# Mutating a nanobody against MazF

The surface this nanobody covered on the mRNA interferase MazF, from the Rhizobium/Agrobacterium group, took in a helix near the C-terminus and a stretch of loop, helix and strand earlier in the chain. Structures and binding outcomes were all predicted by computer, and none was measured at the bench.

Target sequence: MKRGDVVTVILSSDLGKPRPAVVVQTDSMTESQLRTLLVCPITSFSSGPSIFRVPVEPTSTNGLKLQSEVMVDKISPASRQRIGDVIGTFDDVTMRRVERSMALALGFAG

Starting nanobody: QVQLVESGGGLVQAGGSLRLSCAASGRTFSIAIMGWFRQAPGKEREFVAAIFAESGNTYYADSVKGRFTISRDNAKNTVYLQMNSLKPEDTAVYYCAAVPFLVRRDEVEIEIYWGQGTQVTVSS

A model of the two together, with the target as the first chain:
């Protein structure tokens, strides 16, 4: 499991239903014995334009089935025990868009 | 846990240059994101530039692209903002921000640390 991987995860807010998410933390932290990974959840439900949402199309390499959005404003820790399979990975272009959205989102936190 | 110390602000004429720096100190971990934001009087705080430690990638607001350059000294946990071709519109308080990924009880936590801000004033 590495940064940019698309995984299935059960977050506490999902009432036990798995959903896709992208791993956004550094690989050295992922290789540690930490109980959680930082992820951004992915949804197929569009909420309209937002700097906190990164639209992504499904591809054979990213493992998504539907037109989706990365929810950067919902970045959260996920328990390793609640992370299922790696279903794909994002390319560098998509990860740069996620990074840019994360940088912008920091200005509204805190 | 983390303290940000900013320097390099001041008064400069339009067309001039300034270099801001921001050093992180205290209990420093791998700092994933460092960046700069600014707030002009009566306006919302806006993003200026960021650098990501993992990828080395840099990101800029459209208003400063081509004029400002963010860089990082990884050994010192210090980020710099080189500001060239300054305009009166760049007048603002500039804030350094850092996101160390903190580890507590084998879990990763996200905290955002802000500097005190440094005034940049660009006169014509």
């Amino acid at each position: 499991m590495k940064r940019g991987d698309v995984v299935t995860v059960i977050l506490s807010s999902d009432l036990g239903k798995p959903r896709p998410a992208v791993v956004v933390q550094t690989d050295s932290m992922t290789e540690s014995q930490l109980r959680t990974l930082l992820v951004c959840p992915i949804t197929s439900f569009s909420s309209g334009p937002s700097i906190f949402r990164v639209p992504v199309e499904p591809t054979s390499t990213n493992g998504l089935k539907l037109q989706s959005e990365v929810m950067v404003d919902k970045i959260s820790p996920a328990s390793r025990q609640r992370i299922g399979d790696v279903i794909g990975t994002f390319d560098d272009v998509t990860m740069r868009r996620v990074e840019r959205s994360m940088a912008l989102a920091l200005g509204f936190a805190g | 846990q983390v303290q940000l110390v900013e320097s390099g602000g001041g008064l400069v004429q339009a067309g001039g240059s300034l270099r801001l720096s921001c050093a992180a100190s205290g209990r420093t971990f791998s700092i994933a994101i460092m960046g700069w934001f600014r707030q002009a009087p009566g306006k919302e705080r806006e993003f200026v530039a960021a650098i990501f430690a993992e990828s080395g990638n840099t990101y800029y607001a459209d208003s400063v692209k081509g004029r400002f350059t963010i860089s990082r000294d990884n050994a010192k946990n210090t980020v710099y903002l080189q500001m060239n071709s300054l305009k009166p519109e760049d007048t603002a308080v500039y804030y350094c921000a850092a996101v160390p990924f903190l580890v507590r009880r084998d879990e990763v936590e996200i905290e955002i640390y802000w500097g005190q801000g440094t005034q940049v004033t660009v006169s014509s």

Numbering runs sequentially along each chain, without an antibody scheme. Every mutation was in the binder and was made on the baseline, meaning the best design so far.

## Round 1

With A32W (CDR1), V103I and V108A (both CDR3), predicted association was favored over the starting design. A32 had no steady contact, whereas W32 packed against target V24, Q25, L38, I75 and M102, plausibly filling a mostly hydrophobic hollow. I103 still touched target L34. The smaller A108 gave up target M29 and L34 but retained L38 and its backbone hydrogen bond to T36. The mutations could not be credited separately, and all three were kept.

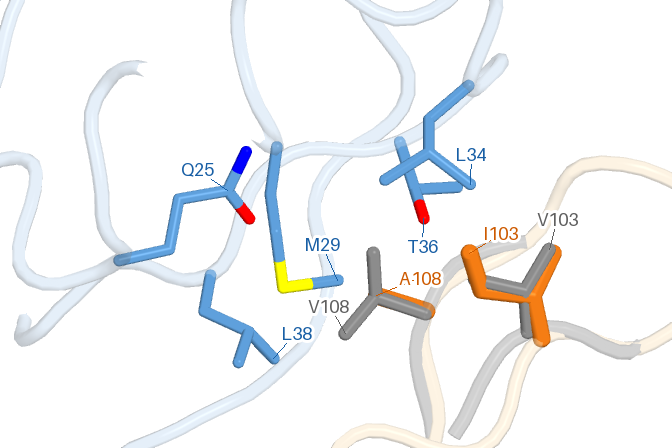
V108A and V103I near target M29, L34, T36 and L38, with old side chains gray, new ones orange and target residues blue. Each close-up shows one of several predicted models, with close polar atoms joined by dashes; a bond that most other predictions lack is treated as absent in the text.

## Round 2

With W32N, E54R (CDR2) and I112L (CDR3), the binder likely ranked far below the baseline. No reliable pose emerged, so only the old contacts offered clues. Asparagine could hardly replace tryptophan's broad packing, and arginine reversed the charge of a residue that had hydrogen-bonded to target T26 and S28. I112 had rested on target L106.

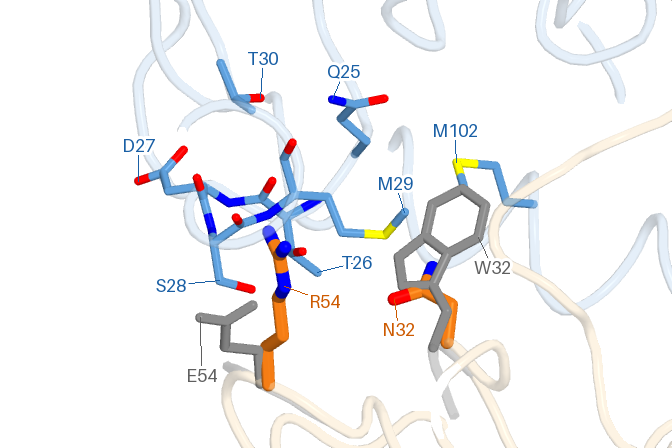
W32N and E54R overlaid on the earlier pose, near target Q25, T26, S28 and M102.

## Round 3

For W32N, E54G and N57S (CDR2), predicted binding deteriorated sharply, and the complex could not be modelled with confidence. Besides losing the tryptophan, this variant had no side chain at 54 to reach target T26 and S28, and a shorter one where N57 had hydrogen-bonded to target E99.

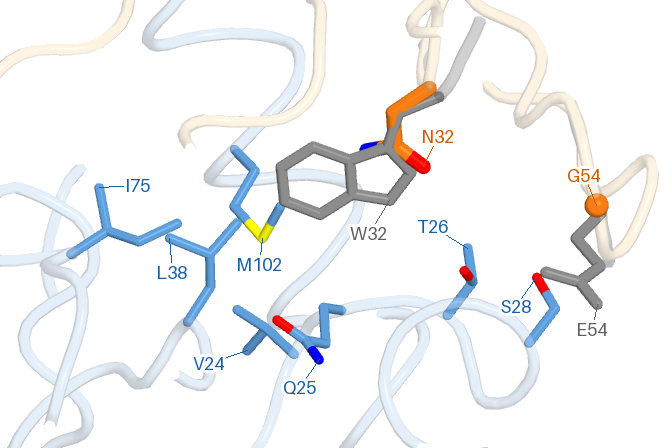
W32N and E54G overlaid on the earlier pose, near target V24, T26, S28 and L38.

## Round 4

Against the baseline, S55E in CDR2 likely won on binding. Serine had only grazed target E99. Glutamate packed against target R3, formed a salt bridge with it and hydrogen-bonded to T26, which apparently outweighed sitting near the negative charge of E99. The mutation was carried forward.

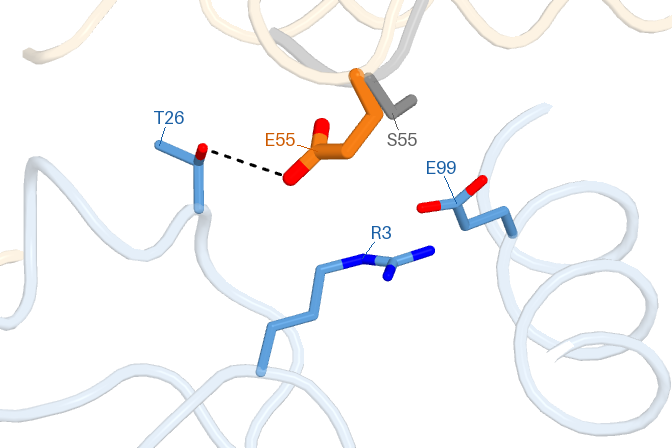
S55E among target R3, T26 and E99.

## Round 5

F52R in CDR2 was predicted to make the binder far less potent at binding, and it yielded no dependable pose. F52 had lain against target E99 and M102 on the helix. Although arginine might in principle pair with E99, this spot seemed to need the flat, nonpolar ring.

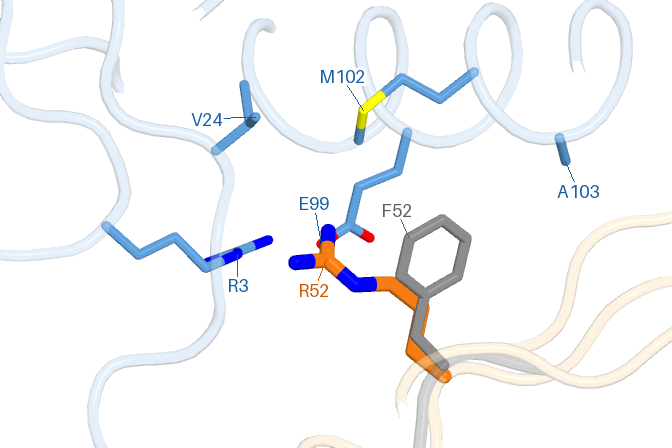
F52R overlaid on the earlier pose, near target E99, M102 and A103.

## Round 6

Modelling E55S, I103P and E107D (CDR3) gave impaired binding. Reverting to serine removed the links to target R3 and T26, undoing round 4. P103 lost hold of target L34, and the shorter D107 still touched target T36 but no longer formed a salt bridge with R35.

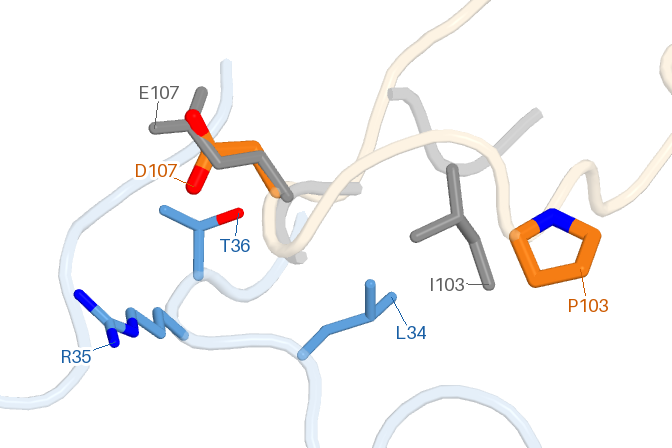
E107D and I103P beside target L34, R35 and T36.

## Round 7

For the binder carrying E55D and F101V (CDR3), predicted association was disfavored relative to the baseline. D55 preserved the salt bridge to target R3 but lost the packing against it and the hydrogen bond to T26, suggesting that reach mattered as well as charge. V101 still met target M29, though with a smaller side chain.

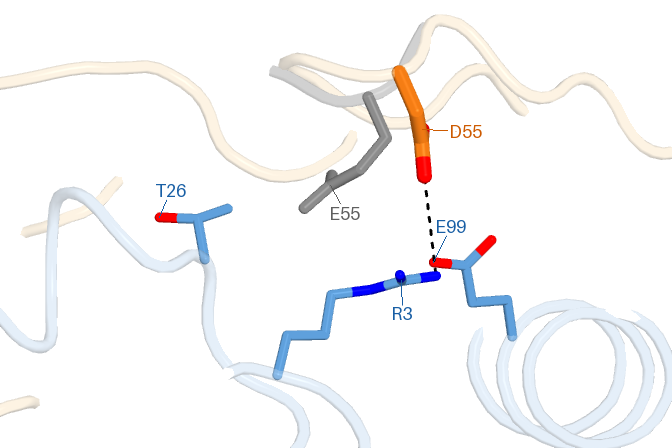
E55D among target R3, T26 and E99.

## Round 8

With P100V and R105G, both in CDR3, the binder likely ranked far above the baseline. Direct contacts explained little, since position 100 had no steady partner either way and G105 merely brushed target L34. Elsewhere, binder F101 gained target L38, binder I103 moved from target L34 to M29, and binder E54 reached the backbone of target S28, while binder D62 lost a salt bridge to target R100. Removing a proline and adding a glycine may have let the loop settle differently. Both were kept.

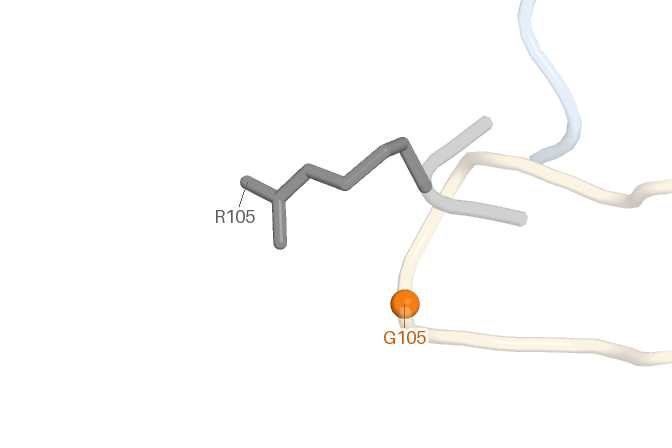
R105G with the earlier binder overlaid on the variant's pose, and no target residue near enough to draw.

## Round 9

For E54R, N57S and E107D, predicted binding fell steeply, leaving no trustworthy pose. Each replaced a polar anchor: E54 had bonded to target T26 and S28, N57 to target R96 and E99, and E107 to target R35. Any or all could have been responsible.

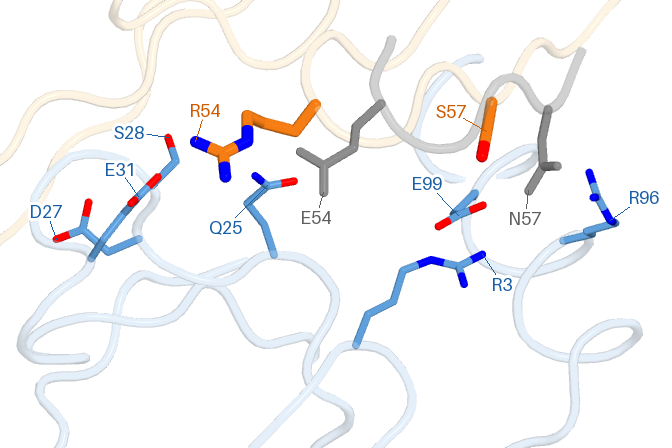
E54R and N57S near target D27, S28, R96 and E99.

## Round 10

Against the baseline, E55D, F101Y and D106S (CDR3) likely lost on binding. D55 again gave up target T26 and the packing on R3. S106 kept the backbone hydrogen bond to target R35 but could not form the salt bridge. Y101 added packing on target Q25 and a hydrogen bond to the T26 backbone, so tyrosine itself was not necessarily at fault.

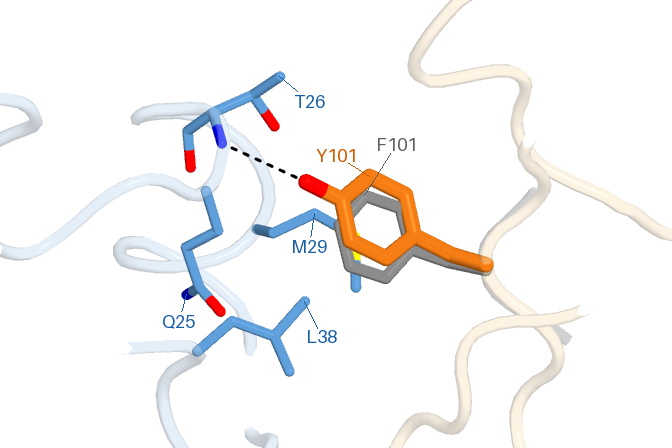
F101Y among target Q25, T26, M29 and L38.

## Round 11

G105L and D106Q were predicted to leave the binder about equally potent at binding, and the baseline stayed. L105 found no steady partner. Q106 lost the salt bridge and packing with target R35 but kept the backbone hydrogen bond. This suggested that neither glycine at 105 nor a charge at 106 was essential.

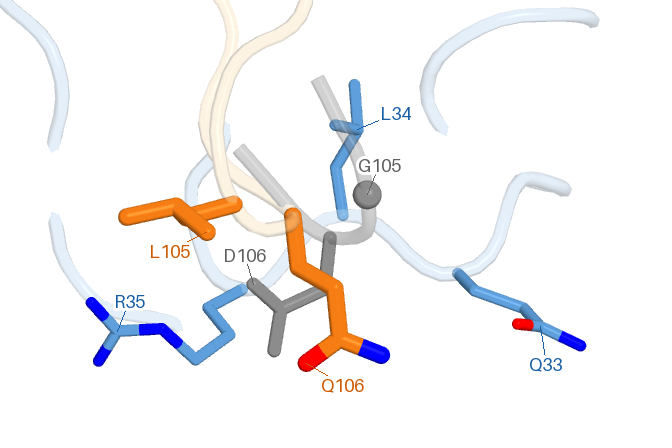
D106Q and G105L beside target Q33, L34 and R35.

## Round 12

Modelling W32I, F52R and A108L gave severely impaired binding and no credible pose. F52R had done as much alone. That left it unclear whether isoleucine could stand in for the tryptophan, or leucine fit where A108 touched target L34.

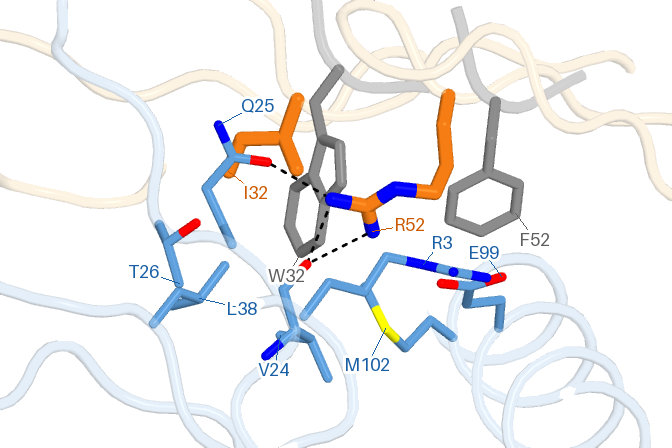
W32I and F52R near target V24, L38, E99 and M102.

## Round 13

With W32N, E55S and N57S, predicted association was strongly disfavored, and the binder's placement was uncertain. The mutations removed the large ring, the acid facing target R3 and the amide bonded to target R96 and E99. Every W32N variant fared this badly, but none carried that mutation alone.

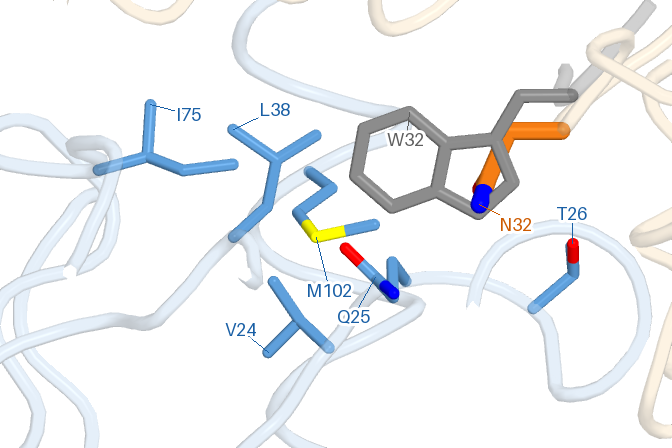
W32N near target V24, Q25, L38, I75 and M102.

## Round 14

With E54D, Y59R (CDR2) and E107D, the binder likely ranked far below the baseline, with no convincing pose. Y59 had packed along target R96, E99 and R100, so an arginine there may have been repelled by the two target arginines. Both acids were also shortened, possibly beyond reach of their partners.

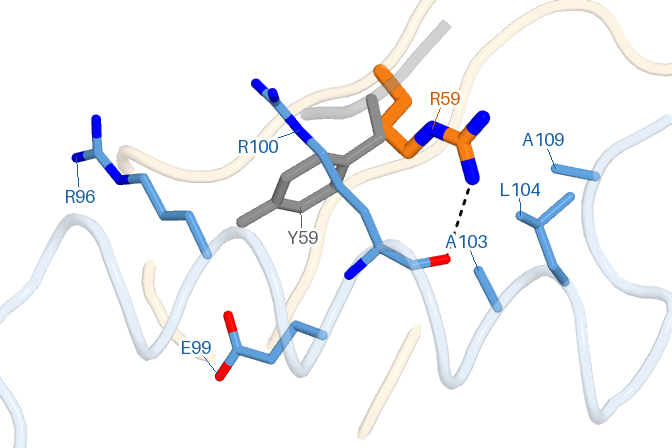
Y59R near target R96, E99 and R100.

## Round 15

For Y59F, predicted binding deteriorated. The ring still packed against target R96, E99 and R100, but without the hydroxyl it lost the hydrogen bond to E99. As a lone mutation, this was good evidence that the hydroxyl contributed.

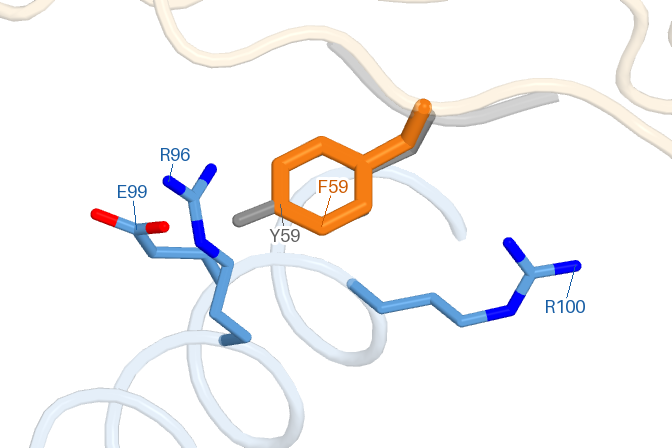
Y59F alongside target R96, E99 and R100.

## Round 16

Against the baseline, S30G (CDR1), E55M and I103L likely lost by a wide margin. G30 dropped a faint contact with target M29, uncharged M55 only skimmed target R3, and L103 met target L34 instead of M29. The pose shifted, breaking the backbone hydrogen bond between binder D106 and target R35. Losing the R3 salt bridge probably contributed.

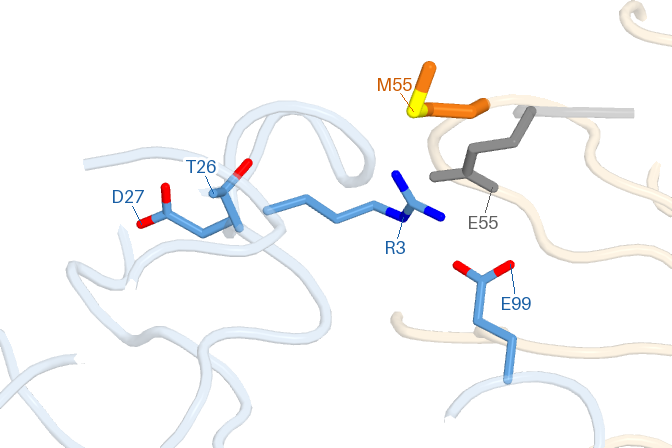
E55M near target R3, T26, D27 and E99.

## Round 17

A53W (CDR2), A97P (base of CDR3) and D106T were predicted to make the binder more potent at binding. T106 traded the salt bridge with target R35 for a hydrogen bond, kept the backbone pairing and added packing on target Q33. W53 had no steady contact, and P97 touched target L106 less than alanine had. Threonine offered the most visible explanation, though it was not tested alone. All three were kept.

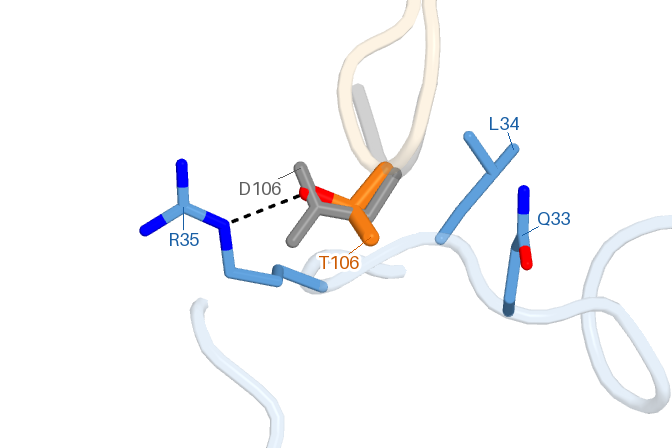
D106T beside target Q33, L34 and R35.

## What this target wants from a binder

The round 17 design was the best overall, with a confidently modelled interface and predicted binding far better than at the start. It carried A32W, A53W, S55E, A97P, P100V, V103I, R105G, D106T and V108A.

Final sequence: QVQLVESGGGLVQAGGSLRLSCAASGRTFSIWIMGWFRQAPGKEREFVAAIFWEEGNTYYADSVKGRFTISRDNAKNTVYLQMNSLKPEDTAVYYCPAVVFLIRGTEAEIEIYWGQGTQVTVSS

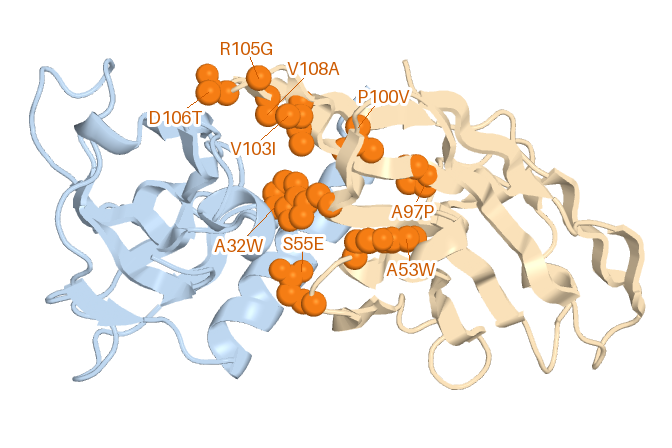
The final complex, with the target pale blue, the binder pale orange and side chains that differ from the start as orange spheres.

The predictions favored a hydrophobic center with polar anchors around it. Single mutations gave the firmest evidence: phenylalanine at binder position 52 against target M102, glutamate at 55 to reach target R3 and T26, and tyrosine at 59 to bond with target E99.

Combined mutations also pointed to a large aromatic at binder position 32, glutamate at 54 for target T26 and S28, asparagine at 57 for target R96 and E99, and glutamate at 107 for target R35. CDR3 did best with nonpolar side chains on target M29, L34 and L38 and a backbone hydrogen bond from position 106, which needed no charge. Binder framework residues F37 and F47 covered the end of the helix but were never varied.

The predictions argued against arginine at binder position 52 and losing the hydroxyl at 59. With less certainty, they also disfavored arginine at 54 or 59, a smaller residue at 32, and shortening the polar side chains at 54, 55, 57 and 107.